# Changes to an antibody Fv directed at a Bacteroides DUF1573 domain-containing protein

Target, a DUF1573 domain-containing protein from Bacteroides: MKKISFFALFMLLSLGIEAQVKVVSPHPDIKVKFLRCIESGGNAVIEFTVNNLSNQDKEFNLSSCCGYSTSYDDEGNLYEDANIQISDRIGPAISIVFPSNIPVKCKLHIEKISQYATEFSKATLGLLLRGEYKSIEFFNIPIVRD

Starting Fv, with each chain numbered sequentially: VH: EVQLQQSGPELVKPGASVKMSCKASGYTFTSYTMHWVKQKPGQGLEWIGYIVPEFDYTKYNEKFKGKATLTSDKSSSTAYMELSSLTSEDSAVYYCARESPFDYWGQGTLVTVSA VL: DIVMTQSPATLSVTPGDRVSLSCRASQSISTLLHWYRQKSHESPRLLIKYASQSASGIPSRFSGSGSGSDFTLSINSVEPEDVGVYYCQNAQSSPATFGSGTKLEIK

Predicted complex (target, then binder):
């Protein structure tokens, strides 16, 4: 008969909590994958990929301005100041061509986060698809601090 | 070839307003943010703010709120900056610059405020 | 606001010298730091982006290094055409801020 100690069970539950990051992609043909969220210089940087799963190269606009990026930390603080980065471009709205079936690395830079925040309960940005704005949403994002 | 062509020099009186232009060519105007930067004679660079032409969204350095107003016209691929209630401290060259990192700059518009 | 401090204010050199220009941010800005050169009567020109990446068409004698709060622009072998004022720029957060510049002169 195998017994699991309280300490081993506690460690397993702790690991499971960190694996609870949820990502909501804006369309079945677009796959968003969360990579990490790191605090640097008072900003949080969410790294993720966007994969255009269709068979054609497509231009997408990713936006953090204009009401499309509204994020909340685990203390209930609201953040609306953010920039998108793709390759060497950084700003409130970036339009580029996403090649068919090639993941593109993207970053969301959320400005001036609380020194006490340990996660984002919700972090969002917008994607313009066929004239409609859709949300990319992340939930339960641990903030890694050095 | 990407180009940012700015309007010519302005000599204006204190208390007046001036509106300058920055016409973009060689790229899709609505795909890039346009920034504005001030440089007083013999001095360094000071960021004023930006406009996102796709959304007509603006963000300003707090120092320039109430002084500068940024607009754009998508049909002419032109960004504008208006400076109000001019004083001698507004005498400077004003640059438009495309998106950070600022890879393309206009040639500058000299504004001279003289009583 | 993030304050960018450049040193020295003026650097007088002989062609062929290796030089280093310093830029310090008042808080960590990771690698979100750009370098520009402004020649007399010209607009600024992007030299180095993201602390260490060369901009398009920039000669290989220009290189950048650093992260966090301390950054360096190096010119391996100065040429007479390199005369001008060099600015670093915070790209981490608003407002974008520039250093006061380092003026490079030829003796």

All structures and outcomes described here were computed predictions, not experimental measurements.

## Heavy-chain S31N and Y57W, light-chain Q92T

The model suggested that these changes left affinity about where it started, and they were not kept. Heavy-chain N31 retained the backbone hydrogen bond to target R89 and added contacts with target E59 and S95, while heavy-chain W57 still covered target C65 and C66. Light-chain T92 traded hydrogen bonds to target S40, G41 and N43 for contact with E111. Gains and losses may have cancelled.

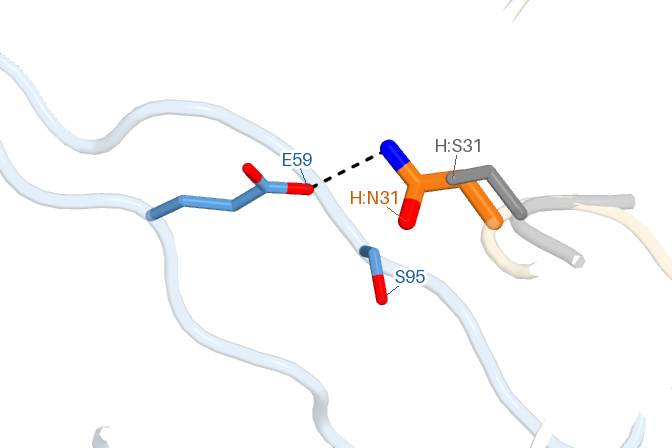
Heavy-chain S31N, old side chain gray and new orange, with target E59 and S95 in blue. Only one of the repeated predictions is pictured each time, with dashes for its possible hydrogen bonds; a bond that most other predictions lack is treated as absent in the text.

## Light-chain S94Y

With S94Y, the candidate was predicted to bind about as tightly as the running best, which stayed. Serine had only grazed target E111 and K112; tyrosine rested against target N83, without evident benefit.

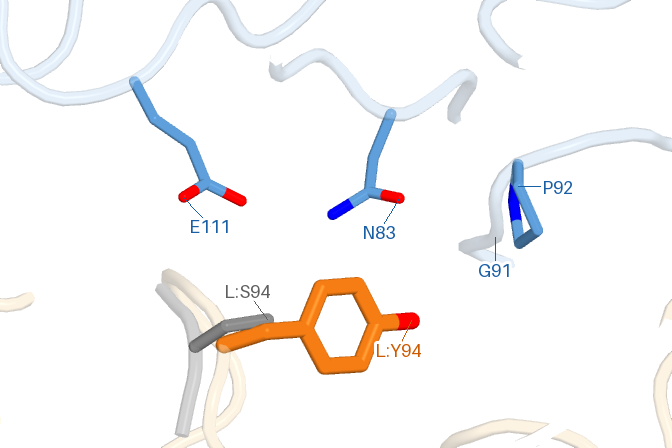
Light-chain S94Y with target N83, G91, P92 and E111.

## Heavy-chain Y32L and F55Y

The Y32L and F55Y variant was modelled as a far weaker binder than the running best. Heavy-chain Y32 had lain against target R89, and heavy-chain F55 against target S63, C65, C66 and Y133. The candidate could not be placed reliably, and neither change could be singled out.

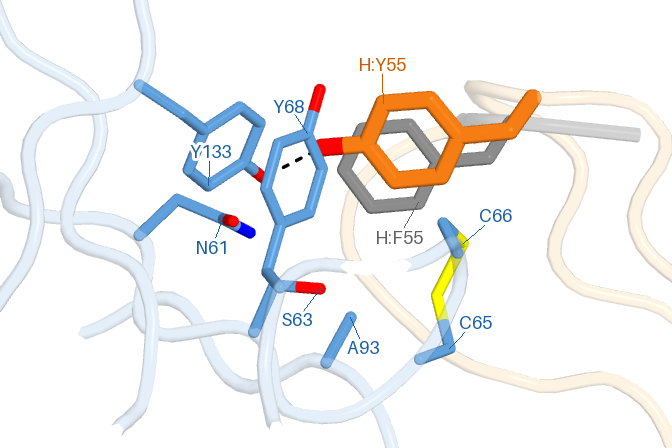
Heavy-chain F55Y with target S63, C65, C66 and Y133.

## Light-chain S30Y

With S30Y, predicted binding fell sharply. Serine had made only glancing contact with target S40, and the variant had no dependable binding orientation. The contacts did not explain the loss, though the ring may have been too bulky.

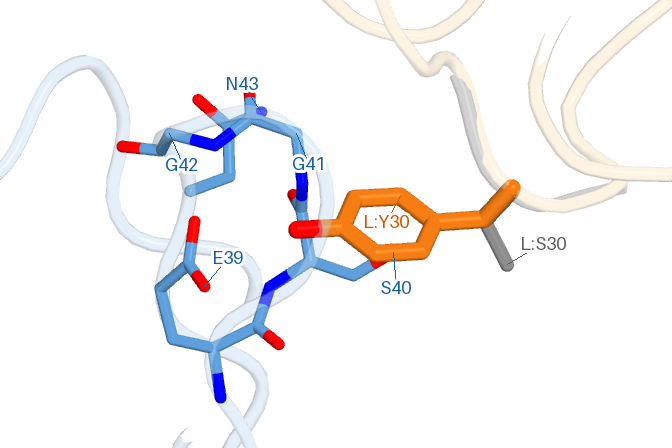
Light-chain S30Y laid onto the earlier design's pose, with target E39 through N43.

## Heavy-chain T33A and F55S, light-chain L32F

The model suggested that these changes left affinity far lower than before, with the pose uncertain. Heavy-chain T33 had brushed target P92 and A93, and light-chain L32 had contacted target H109. Removing the heavy-chain F55 ring from target C65 and C66 plausibly cost hydrophobic packing, but that change was not isolated.

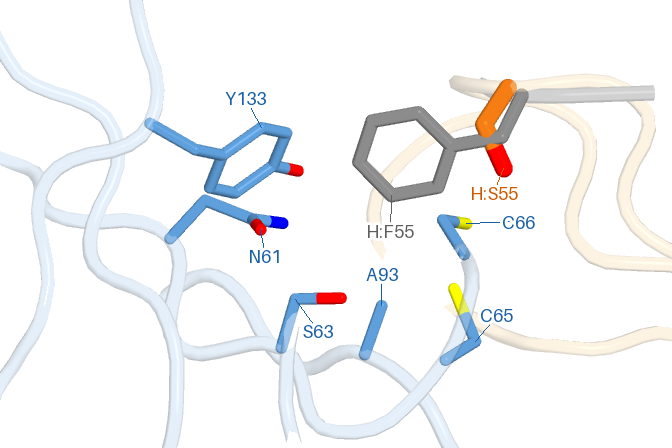
Heavy-chain F55S with target S63, C65, C66 and Y133.

## Heavy-chain S31P, Y57F and K59I

Together, S31P, Y57F and K59I gave a candidate expected to bind far more loosely than the running best. The original residues had supplied, respectively, a backbone hydrogen bond to target R89, packing against C65 and C66, and a salt bridge to D81. Isoleucine could not supply that bridge, but without a trustworthy pose the cause remained unresolved.

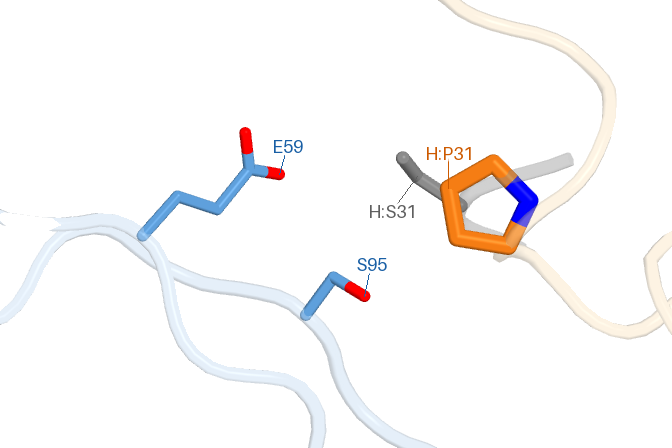
Heavy-chain S31P laid onto the earlier design's pose, with target E59 and S95.

## Light-chain Q92N

The Q92N variant was predicted to be a stronger binder and became the running best. Asparagine lost glutamine's hydrogen bond to the target S40 backbone, kept those to G41 and N43, and added a side-chain hydrogen bond to N43. Nearby, the light-chain S94 backbone gained hydrogen bonds to target E111 and K112. The shorter amide probably helped the loop fit this polar surface.

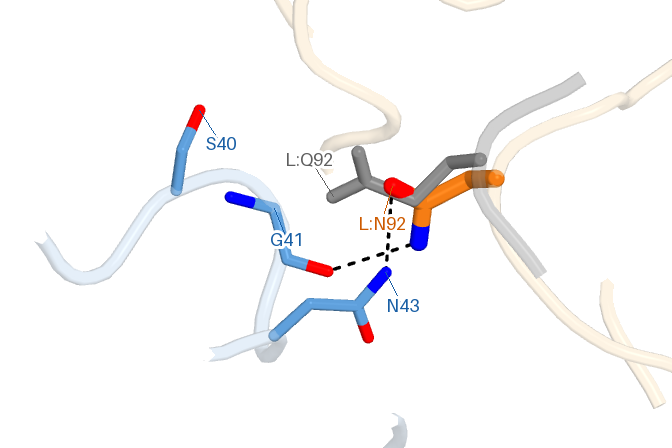
Light-chain Q92N with target S40, G41 and N43.

## Heavy-chain T33V, light-chain N92Q and S93T

With these changes, computed binding dropped steeply. Heavy-chain V33 contacted target P92, as threonine had. In the light chain, Q92 gave up the side-chain hydrogen bond to target N43, T93 met target K112 instead of E111, and S30 lost its hydrogen bond to target S40. Reversing Q92N probably contributed, although its share was unknown.

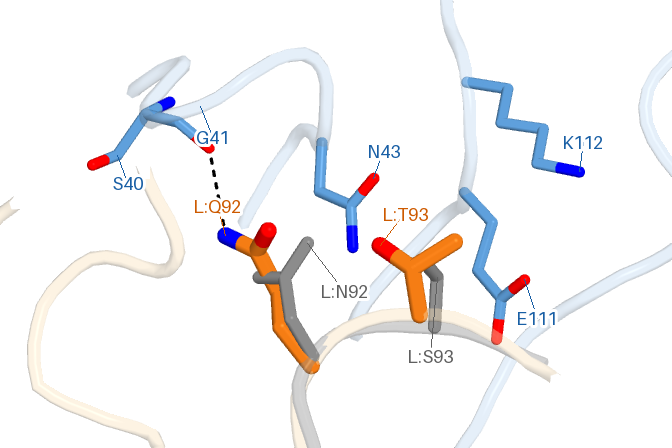
Light-chain N92Q and S93T with target S40, G41, N43, E111 and K112.

## Light-chain L32Y

The model suggested that L32Y left affinity roughly where it was, and the running best stood. Tyrosine leaned on target H109 just as leucine had, so the larger side chain found no new partner.

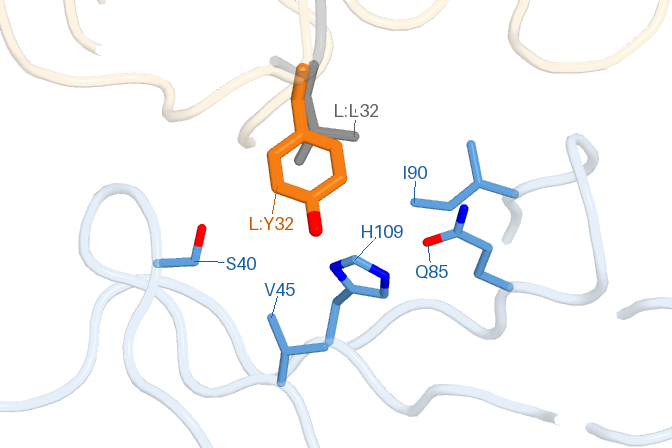
Light-chain L32Y with target V45, Q85, I90 and H109.

## Heavy-chain S31D

S31D produced a candidate predicted to bind far more loosely than the running best. Aspartate kept the backbone hydrogen bond to target R89 and touched S95, but brought a negative charge close to target E59. Repulsion was the likely cause: the similarly sized, neutral asparagine had hydrogen-bonded to E59 in an earlier candidate with no overall predicted loss.

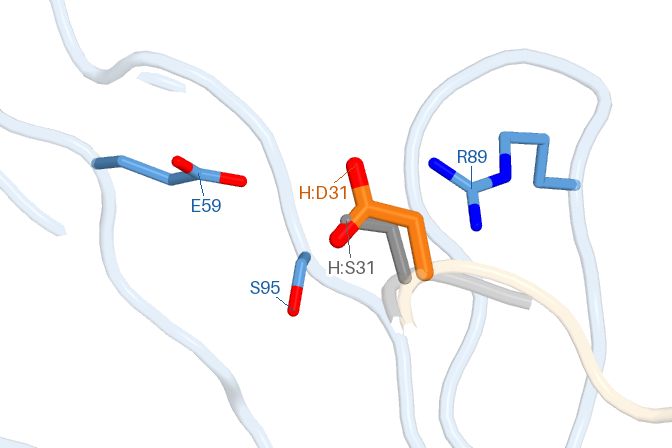
Heavy-chain S31D with target E59, R89 and S95.

## Heavy-chain Y50I and F55L, light-chain S30R

This variant was modelled as a much weaker binder than the running best and lacked a reliable pose. Heavy-chain Y50 had rested on target P92; heavy-chain F55 had nestled among target N61, S63, C65, C66, Y68 and L128; and light-chain S30 had hydrogen-bonded to target S40. Disturbing any of these could have mattered.

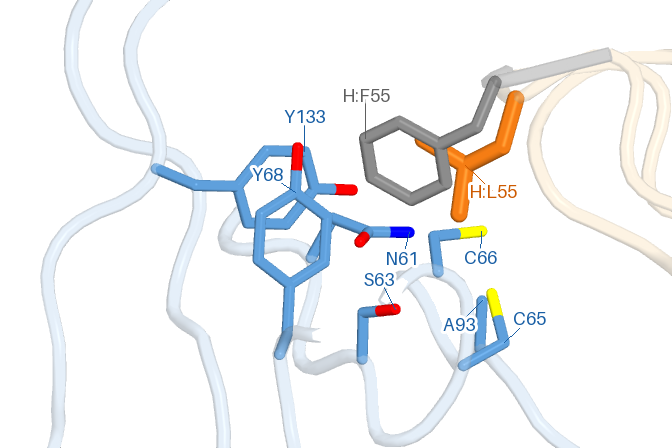
Heavy-chain F55L with target N61, S63, C65, C66 and Y68.

## Light-chain S30H

With S30H, predicted binding went down. Histidine touched target S40 but lost serine's hydrogen bond to it. Because tyrosine had fared badly even before that bond appeared, small size probably mattered here too.

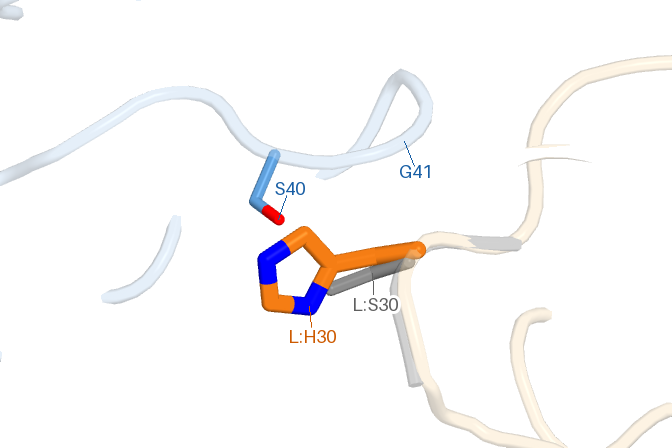
Light-chain S30H with target S40 and G41.

## Heavy-chain V52L, light-chain L32Y and S93T

The model suggested that these changes left affinity higher than before, and all were carried forward. Heavy-chain L52 stayed against target P92, now joined by heavy-chain Y57. Light-chain Y32 reached target V45 as well as H109, and light-chain T93 reached target N43 as well as E111.

Hydrogen bonds to target S40 and G41 passed from light-chain S30 and N92 to light-chain S28 and Q27, while heavy-chain S100 lost its backbone bond to target I90. Broader packing may have explained the gain, but no single change could be credited; L32Y alone had made little difference.

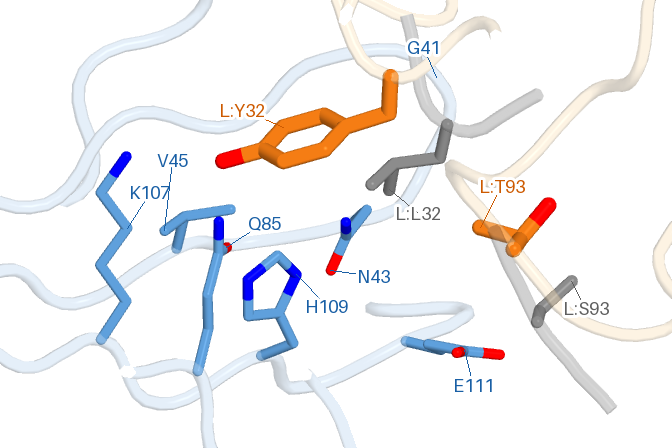
Light-chain S93T and L32Y with target N43, V45, H109 and E111.

## Heavy-chain P101Y, light-chain S94T

With P101Y and S94T, the candidate was predicted to bind more tightly than the running best and replaced it. Heavy-chain P101 had scarcely reached target D88, whereas tyrosine lay against it and formed a hydrogen bond. Light-chain T94 kept the backbone hydrogen bond to target E111 and added one through its hydroxyl.

Elsewhere, heavy-chain Y57 gained a hydrogen bond to target D81, and light-chain Y32 and Y50 met target I90, although light-chain Q27 and S28 lost their hydrogen bonds. Pairing hydroxyls with target carboxylates plausibly helped, but the changes were not tested separately.

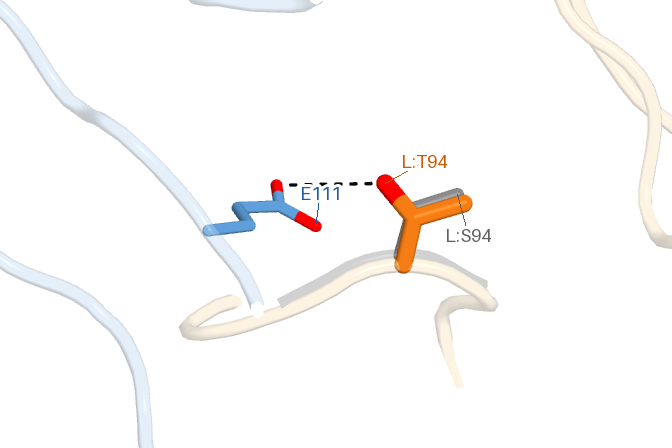
Light-chain S94T with target E111.

## The resulting design

The overall best carried heavy-chain V52L and P101Y with light-chain L32Y, Q92N, S93T and S94T. It was predicted to bind far better than the starting Fv, through a confidently modelled interface.

Final sequence: VH: EVQLQQSGPELVKPGASVKMSCKASGYTFTSYTMHWVKQKPGQGLEWIGYILPEFDYTKYNEKFKGKATLTSDKSSSTAYMELSSLTSEDSAVYYCARESYFDYWGQGTLVTVSA VL: DIVMTQSPATLSVTPGDRVSLSCRASQSISTYLHWYRQKSHESPRLLIKYASQSASGIPSRFSGSGSGSDFTLSINSVEPEDVGVYYCQNANTTPATFGSGTKLEIK

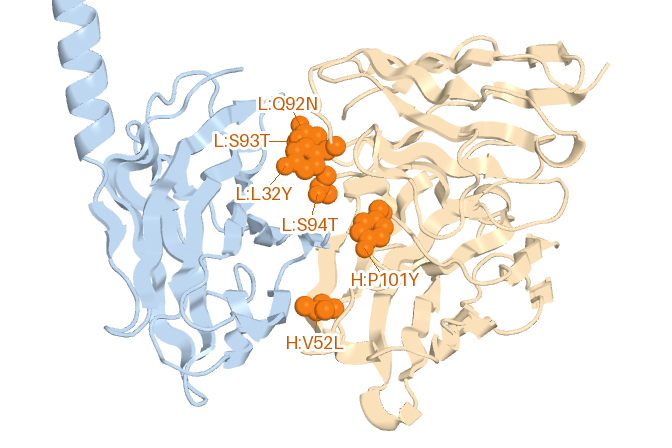
The final complex, target pale blue and binder pale orange, with side chains that differ from the start as orange spheres.

## What the predictions favored

The predictions favored hydroxyls and positive charges opposite the target's acidic residues: heavy-chain Y57 and K59 at target D81, heavy-chain Y101 and light-chain K49 at target D88, and light-chain T94 at target E111. Target R89 was held by heavy-chain S31, Y32 and a salt bridge from heavy-chain E99. The only gain traced to a single change came from the short amide of light-chain N92, facing target N43.

Aromatic and aliphatic side chains carried the packing: heavy-chain F55 and Y57 around target C65 and C66, heavy-chain Y50 and L52 at target P92, and light-chain Y32 and Y50 at target I90.

The predictions disfavored a negative charge at heavy-chain position 31 and bulky replacements for light-chain S30. They also favored keeping heavy-chain F55, since every candidate that replaced it fared far worse, although each carried other changes too.